The target was a predicted nuclease of the RNase H fold, HicB family, from Alphaproteobacteria.

Target sequence, possibly a single domain: MGERPHYKIIIEPLSEEDGGGFVATVPDLPGCMSDGATEFEAVQNVQDAITCWIEAAEENHRPIPVPSHLRPAAAG

Starting nanobody, numbered sequentially along the chain: QLQLVESGGGLVQAGGSMRLSCAASGSVRVQVMGWHRQAPGKQRELVAAIDLDGTDYDDSVKGRFTISRDNTKNTVYLQMNSLKVEDTAVYYCARDLGFDEGLAYWGQGTQVTVSS

Computed backbone of the complex, before any changes:
Amino acid sequence: MGERPHYKIIIEPLSEEDGGGFVATVPDLPGCMSDGATEFEAVQNVQDAITCWIEAAEENHRPIPVPSHLRPAAAG
Amino acid sequence: QLQLVESGGGLVQAGGSMRLSCAASGSVRVQVMGWHRQAPGKQRELVAAIDLDGTDYDDSVKGRFTISRDNTKNTVYLQMNSLKVEDTAVYYCARDLGFDEGLAYWGQGTQVTVSS
């Protein structure tokens, strides 16, 4: 389970209207996100969201996206 | 592992009310969460959805059903009022993963039966 690729994670603060804390999103996995009271907690919680995303993709026979930082630049 | 467990279904008379619960093993505050239903011989259809920005409803249930969540319990609710026989279906809680049609993380479903 610790053999999956490392994906870029973006951490942003949530407003007080949204309940505060932080949201963590994973741009290479559409819809993959979680939140936490601190940045650290948001990163921890998004790891579970990544696992869930990958399991759903496998259940539906979809390929697991390659992290964008590992893809060759377009040679054009 | 995310787990979604639906509860609250059962038999109810037309005109009655029922509340479904979806307990998640992790946070549901920021994700798109929804209730879907599937009647016998029909395709599964979206009934209601909730995210950080608000709620949305299928026209057939608007004004009768209300989706909500309790972020301290990681639980999503569907309050169903003024139930009709045509609301009879298996109701599924889902996390929308932004995939194509049918690509969501699903619960196992709870039966709602509305009798006349």
């Amino acid at each position: 389970m610790g053999e999956r690729p490392h994906y870029k994670i973006i951490i942003e603060p949530l407003s007080e209207e949204d309940g505060g804390g932080f949201v963590a999103t994973v741009p290479d996995l559409p819809g993959c996100m979680s939140d936490g009271a601190t940045e650290f907690e948001a990163v921890q919680n998004v790891q579970d969201a990544i696992t869930c995303w990958i399991e759903a993709a496998e259940e539906n026979h979809r390929p697991i996206p390659v992290p964008s930082h590992l893809r060759p630049a377009a040679a054009g | 592992q995310l787990q979604l467990v639906e509860s609250g279904g059962g038999l109810v008379q037309a005109g009655g009310s029922m509340r479904l619960s979806c307990a998640a093993s992790g946070s549901v505050r920021v994700q798109v969460m929804g209730w879907h239903r599937q009647a016998p011989g029909k395709q599964r259809e979206l009934v209601a959805a909730i995210d950080l920005d608000g709620t949305d409803y299928d026209d057939s249930v608007k004004g009768r059903f209300t989706i909500s969540r309790d972020n301290t319990k990681n639980t999503v609710y569907l309050q169903m009022n003024s139930l009709k026989v045509e609301d009879t279906a298996v109701y599924y809680c889902a996390r929308d993963l932004g995939f194509d049609e049918g690509l969501a993380y699903w619960g196992q479903g709870t039966q709602v039966t509305v009798s006349s």

All structures and binding effects described here were computed, not measured.

## Round 1: R29I

In the binder's CDR1, R29 formed a salt bridge with target D35 and hydrogen bonds to the target backbone at D18, G19 and G20. R29I was predicted to be deleterious and gave no reliable pose, probably because an isoleucine side chain cannot make these polar contacts.

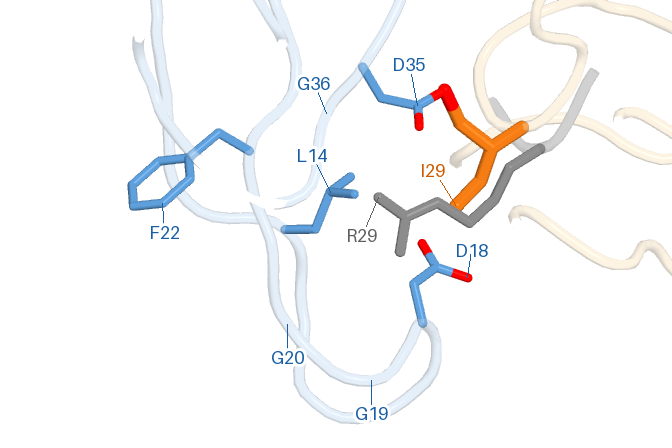
R29I, with the old side chain gray, the new one orange, and target residues including D18, G20 and D35 blue. Only one of the repeated predictions is pictured each time, with dashes for its possible hydrogen bonds; the text follows the consensus of the predictions, so the two can differ.

## Round 2: R29K

R29K replaced the same arginine with another cation. The prediction was neutral, and the parent was retained. Lysine lay against target L14 and D35 and kept only the G20 hydrogen bond, suggesting that the salt bridge was dispensable when some polar contact and packing remained.

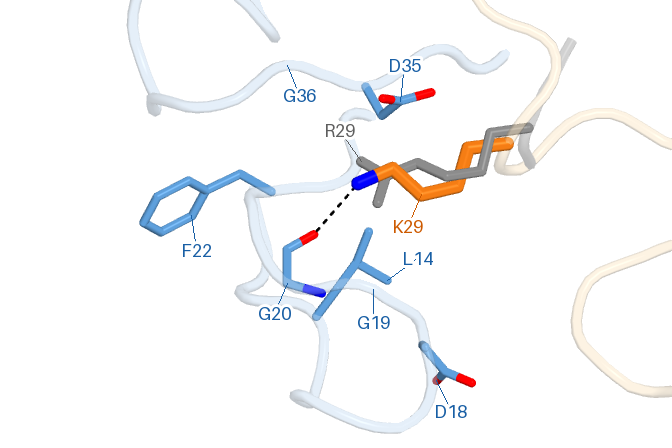
R29K beside target L14, G20 and D35.

## Round 3: V30L/L103A

Binder V30 nestled among target V23, M33, S34 and D35, while L103 in CDR3 touched target N60. V30L/L103A ranked lower, without a dependable pose. Either crowding at position 30 or lost packing at 103 could have been responsible.

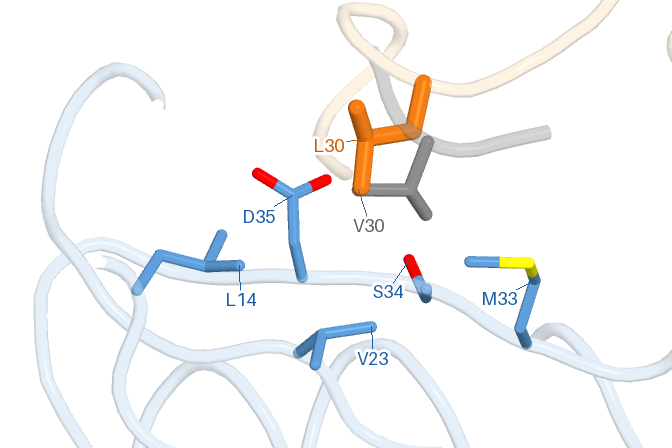
V30L among target V23, M33, S34 and D35.

## Round 4: R29E/L103I

R29E/L103I reversed the charge facing target D35 and reshaped the side chain touching target N60. It came out behind in the prediction and could not be placed confidently. Repulsion from target D18 and D35 was plausible, though the glutamate was not tested alone.

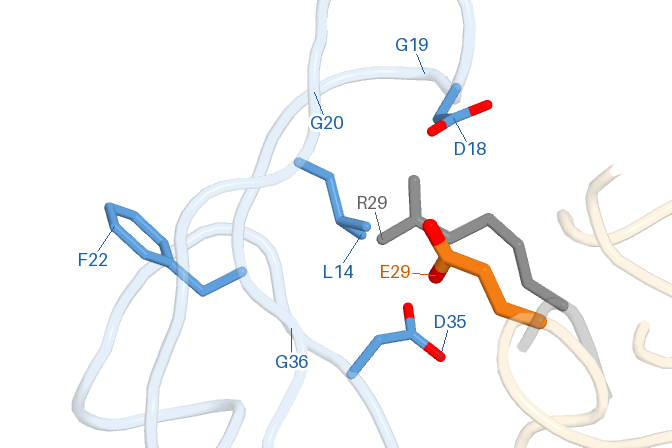
R29E laid onto the parent's pose, near target D18 and D35.

## Round 5: L97F

L97 in CDR3 rested on W53 in a target helix. L97F brought a large predicted gain and became the parent. The phenyl ring reached target C32, C52, W53 and A56, apparently filling a hydrophobic patch that leucine had only partly covered. Binder Q31 also gained a hydrogen bond to the target G31 backbone, and binder E101 engaged target R62.

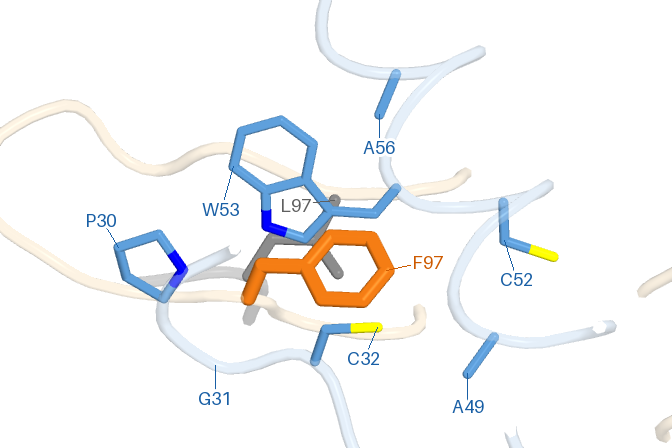
L97F among target C32, C52, W53 and A56.

## Round 6: Q31N/E101T

Binder Q31 hydrogen-bonded to the target backbone at G31 and M33, and E101 in CDR3 held target R62 through a salt bridge and a backbone hydrogen bond. Q31N/E101T ranked higher and was carried forward. The shorter amide kept the M33 bond, while threonine kept the R62 backbone bond and met target P30. Binder S27, R95 and F97 added contacts, so a closer overall fit may have outweighed the lost salt bridge.

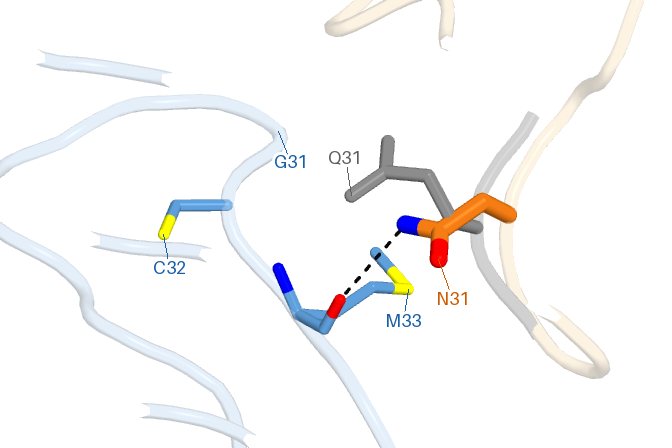
Q31N beside target G31, C32 and M33.

## Round 7: R29H/D53R/F99P

Binder R29 still paired with target D35, D53 in CDR2 sat near the like charge of target D18, and F99 in CDR3 had no lasting contact. R29H/D53R/F99P was predicted to be beneficial and became the parent. Binder R53 formed a salt bridge with target D18, and histidine kept a hydrogen bond to that residue's backbone. The binder backbone at H29 and V30 bonded to target D35, while proline made no steady contact. Turning repulsion into attraction probably helped, but the substitutions were not separated.

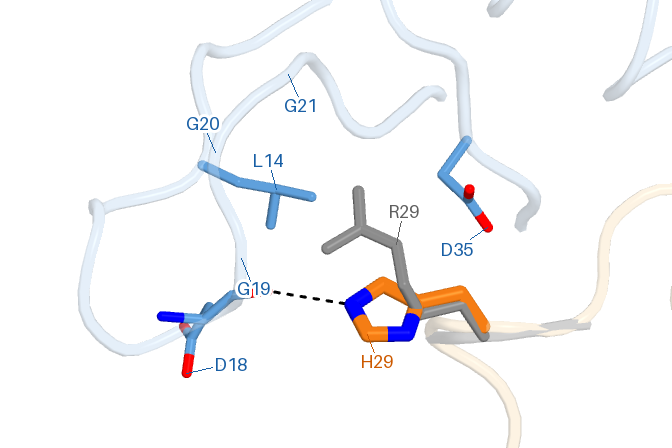
R29H near target D18, G19 and D35.

## Round 8: G26R/V28Y/D100M

Binder G26, V28 and D100 only grazed target D48, D35 and P30, respectively. G26R/V28Y/D100M produced a large predicted loss. The arginine paired with target D48, but binder S25 lost its hydrogen bond to that residue and binder S27 left target N45. Disturbing CDR1 may have cost more than the salt bridge returned.

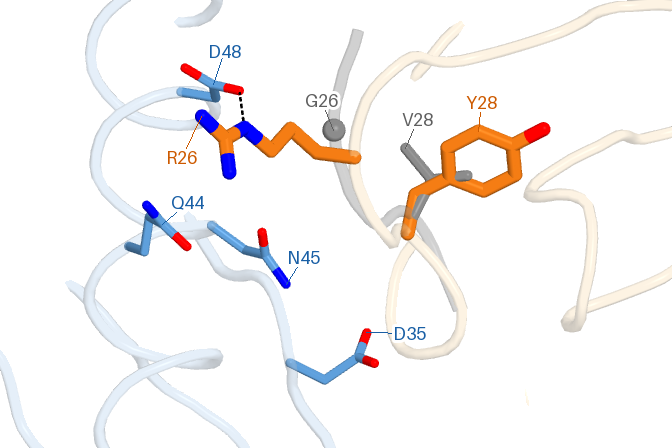
G26R/V28Y near target D35, N45 and D48.

## Round 9: R95W

R95 in CDR3 hydrogen-bonded to the target M33 backbone, paired with target D48 and touched target A49. R95W was predicted to destabilize the complex greatly. Tryptophan lay against target A49 and C52 but made neither polar contact, suggesting that bulk could not replace them.

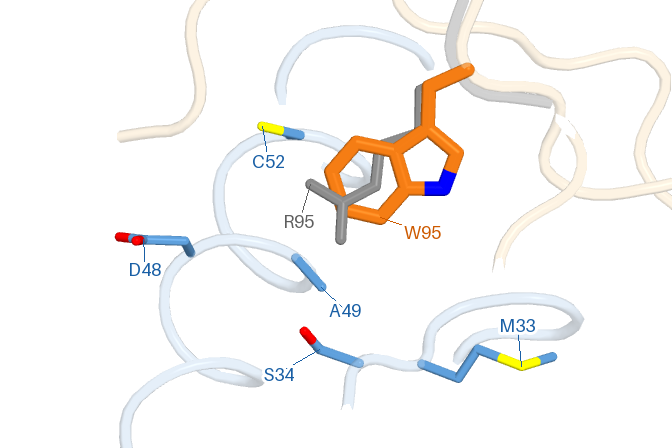
R95W among target M33, D48, A49 and C52.

## Round 10: R53D/T101E

R53D/T101E reverted the binder residues that paired with target D18 and touched target P30. It ranked far lower. Glutamate regained its salt bridge to target R62, but the D18 and P30 contacts vanished. Those seemed the more valuable, although their shares could not be distinguished.

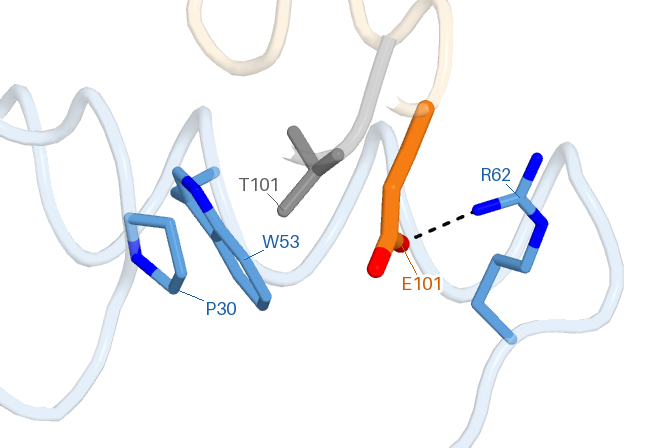
T101E near target P30, W53 and R62.

## Round 11: H29N/F97L/Y105H

Binder H29 contacted target D18 and D35, binder F97 covered the patch around target W53, and Y105 in CDR3 leaned on target C52 and E55. H29N/F97L/Y105H came out far behind in the prediction, with no trustworthy pose. Round 5 made the missing phenyl ring a likely contributor.

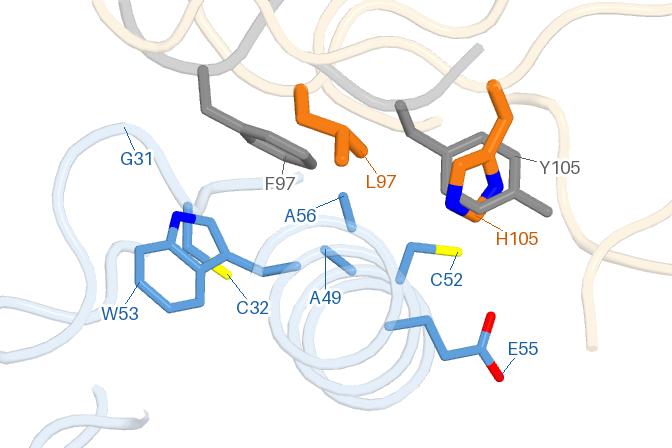
F97L/Y105H near target C52, W53 and E55.

## Round 12: R95Y

R95Y replaced the arginine linking target M33 and D48. It was predicted to be strongly deleterious. Tyrosine preserved the hydrogen bond to target M33 and the contact with target A49, which pointed to the D48 salt bridge as the important loss.

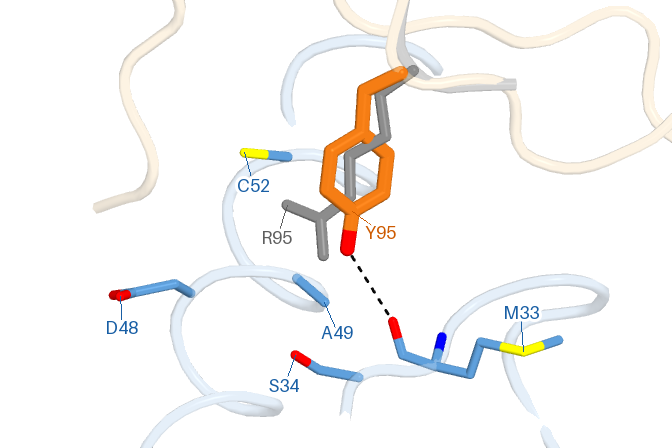
R95Y beside target M33, D48 and A49.

## Round 13: V28Y

V28Y, now alone, enlarged a CDR1 residue that just brushed target D35. The predicted loss was large. Tyrosine settled against target D48 and C52 in a shifted pose, and binder S25 and S27 lost their hydrogen bonds. As in round 8, the ring appeared incompatible with the parent's CDR1 arrangement.

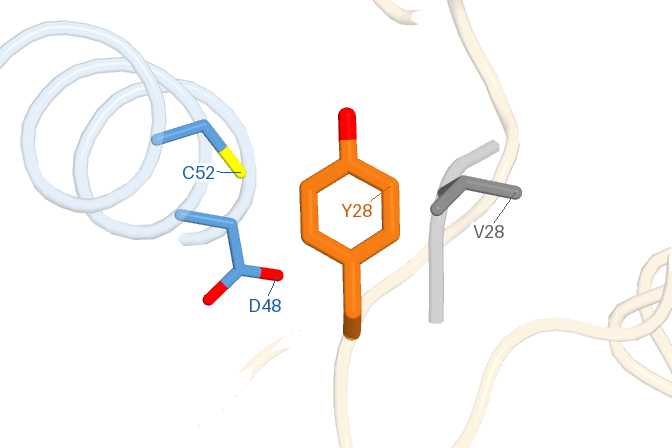
V28Y near target D48 and C52, with the parent laid onto the new pose.

## Round 14: F97I/T101D

Binder F97 touched target G31, C52, W53 and A56, and binder T101 met target P30 and R62. F97I/T101D ranked much lower. Isoleucine reached only target C52 and W53, while aspartate paired with target R62 but lacked threonine's contacts. An added salt bridge apparently failed to offset reduced packing.

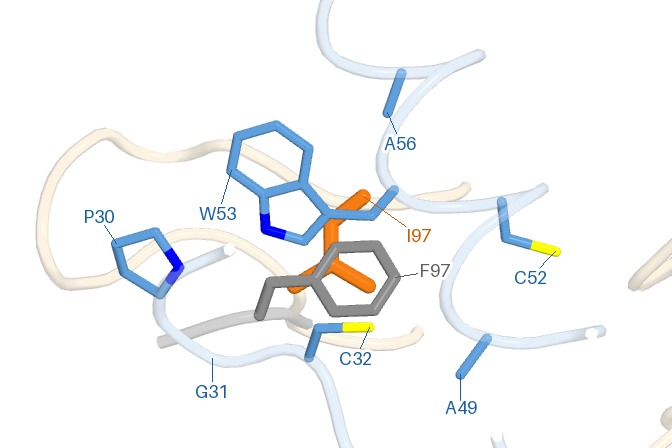
F97I among target G31, C52, W53 and A56.

## Round 15: R95M/F97L/T101A

R95M/F97L/T101A altered the CDR3 residues facing target D48, W53 and R62, respectively. It was predicted to be highly destabilizing. Methionine touched only target C52, leucine missed target G31 and A56, and alanine had no persistent partner. Polar and hydrophobic losses probably both contributed.

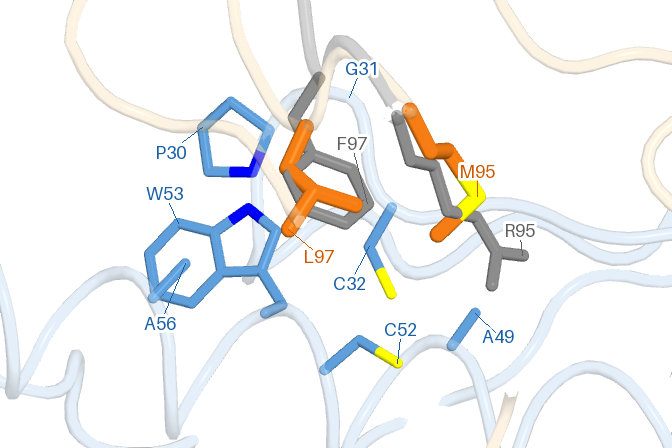
R95M/F97L near target A49, C52 and W53.

## Round 16: R95L/F97W

R95L/F97W exchanged the partner of target D48 for a hydrocarbon and enlarged the ring against target W53. The variant fell far behind in the prediction. Its pose was too uncertain to show whether the missing charge or the larger ring mattered more.

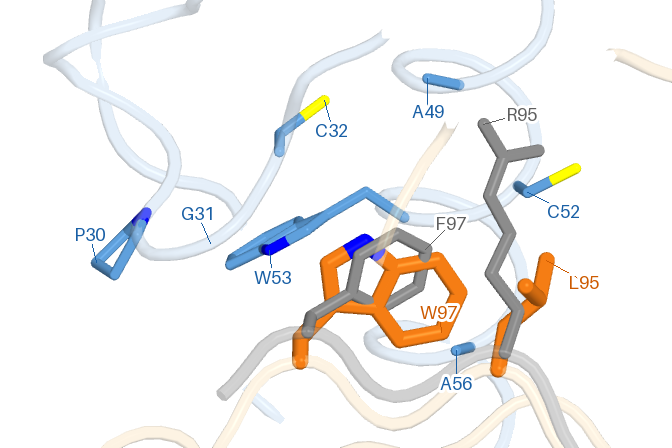
R95L/F97W near target A49, C52, W53 and A56.

## Round 17: S27K/L52Y/Y105F

Binder S27 hydrogen-bonded to target S34 and D35, L52 in CDR2 touched target D18, and binder Y105 lay on target C52 and E55. S27K/L52Y/Y105F gave a large predicted loss. Lysine paired with target D35 and the new tyrosine reached target L14, but serine's hydrogen bonds disappeared and phenylalanine scarcely met the helix. Either loss might have outweighed the additions.

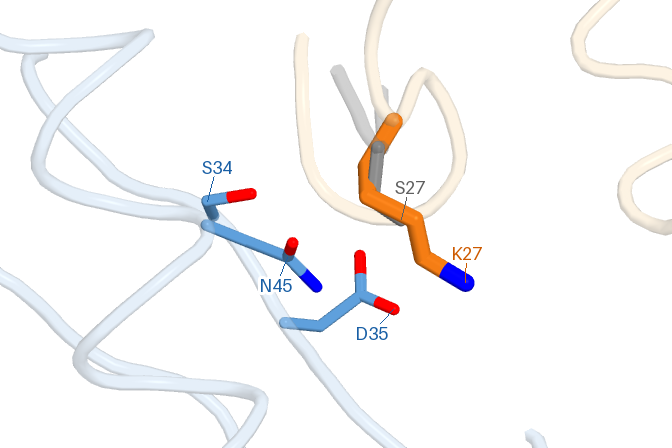
S27K beside target S34, D35 and N45.

## What the predictions favored

The best design came from round 7. It carried R29H/Q31N/D53R/L97F/F99P/E101T and ranked far higher than the start, with a confidently predicted interface.

Final sequence: QLQLVESGGGLVQAGGSMRLSCAASGSVHVNVMGWHRQAPGKQRELVAAIDLRGTDYDDSVKGRFTISRDNTKNTVYLQMNSLKVEDTAVYYCARDFGPDTGLAYWGQGTQVTVSS

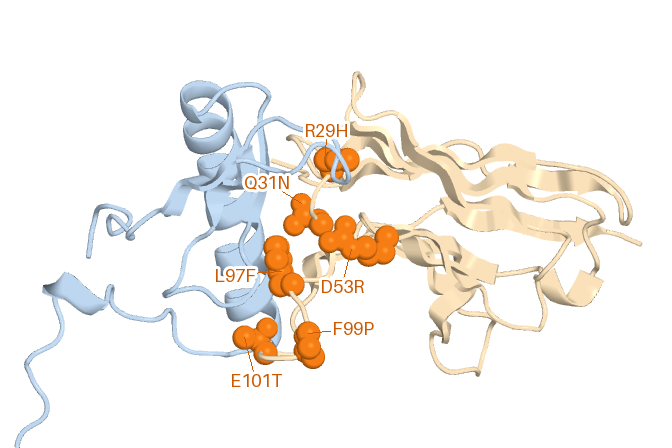
The final complex, with the target pale blue, the binder pale orange and the substituted side chains as orange spheres.

In CDR3, the predictions favored phenylalanine at 97, covering the hydrophobic patch at target C52, W53 and A56, and arginine at 95, linking target D48 to the M33 backbone. Single substitutions supported both. Combined substitutions suggested a cation at binder position 53 facing target D18, threonine at 101 and a short amide at 31.

In CDR1, they favored compact residues at 27, 28 and 30, and at 29 a donor able to reach the backbone of the target's D18–G20 loop. Acids near target D18, tyrosine at binder position 28 and uncharged residues at 95 were disfavored. Every confidently posed variant after round 7 lost the hydrogen bond from binder S25 to target D48, and several ranked far lower despite a new salt bridge. The predictions thus favored keeping this hydrogen-bond network and its close packing over adding charge pairs at their expense.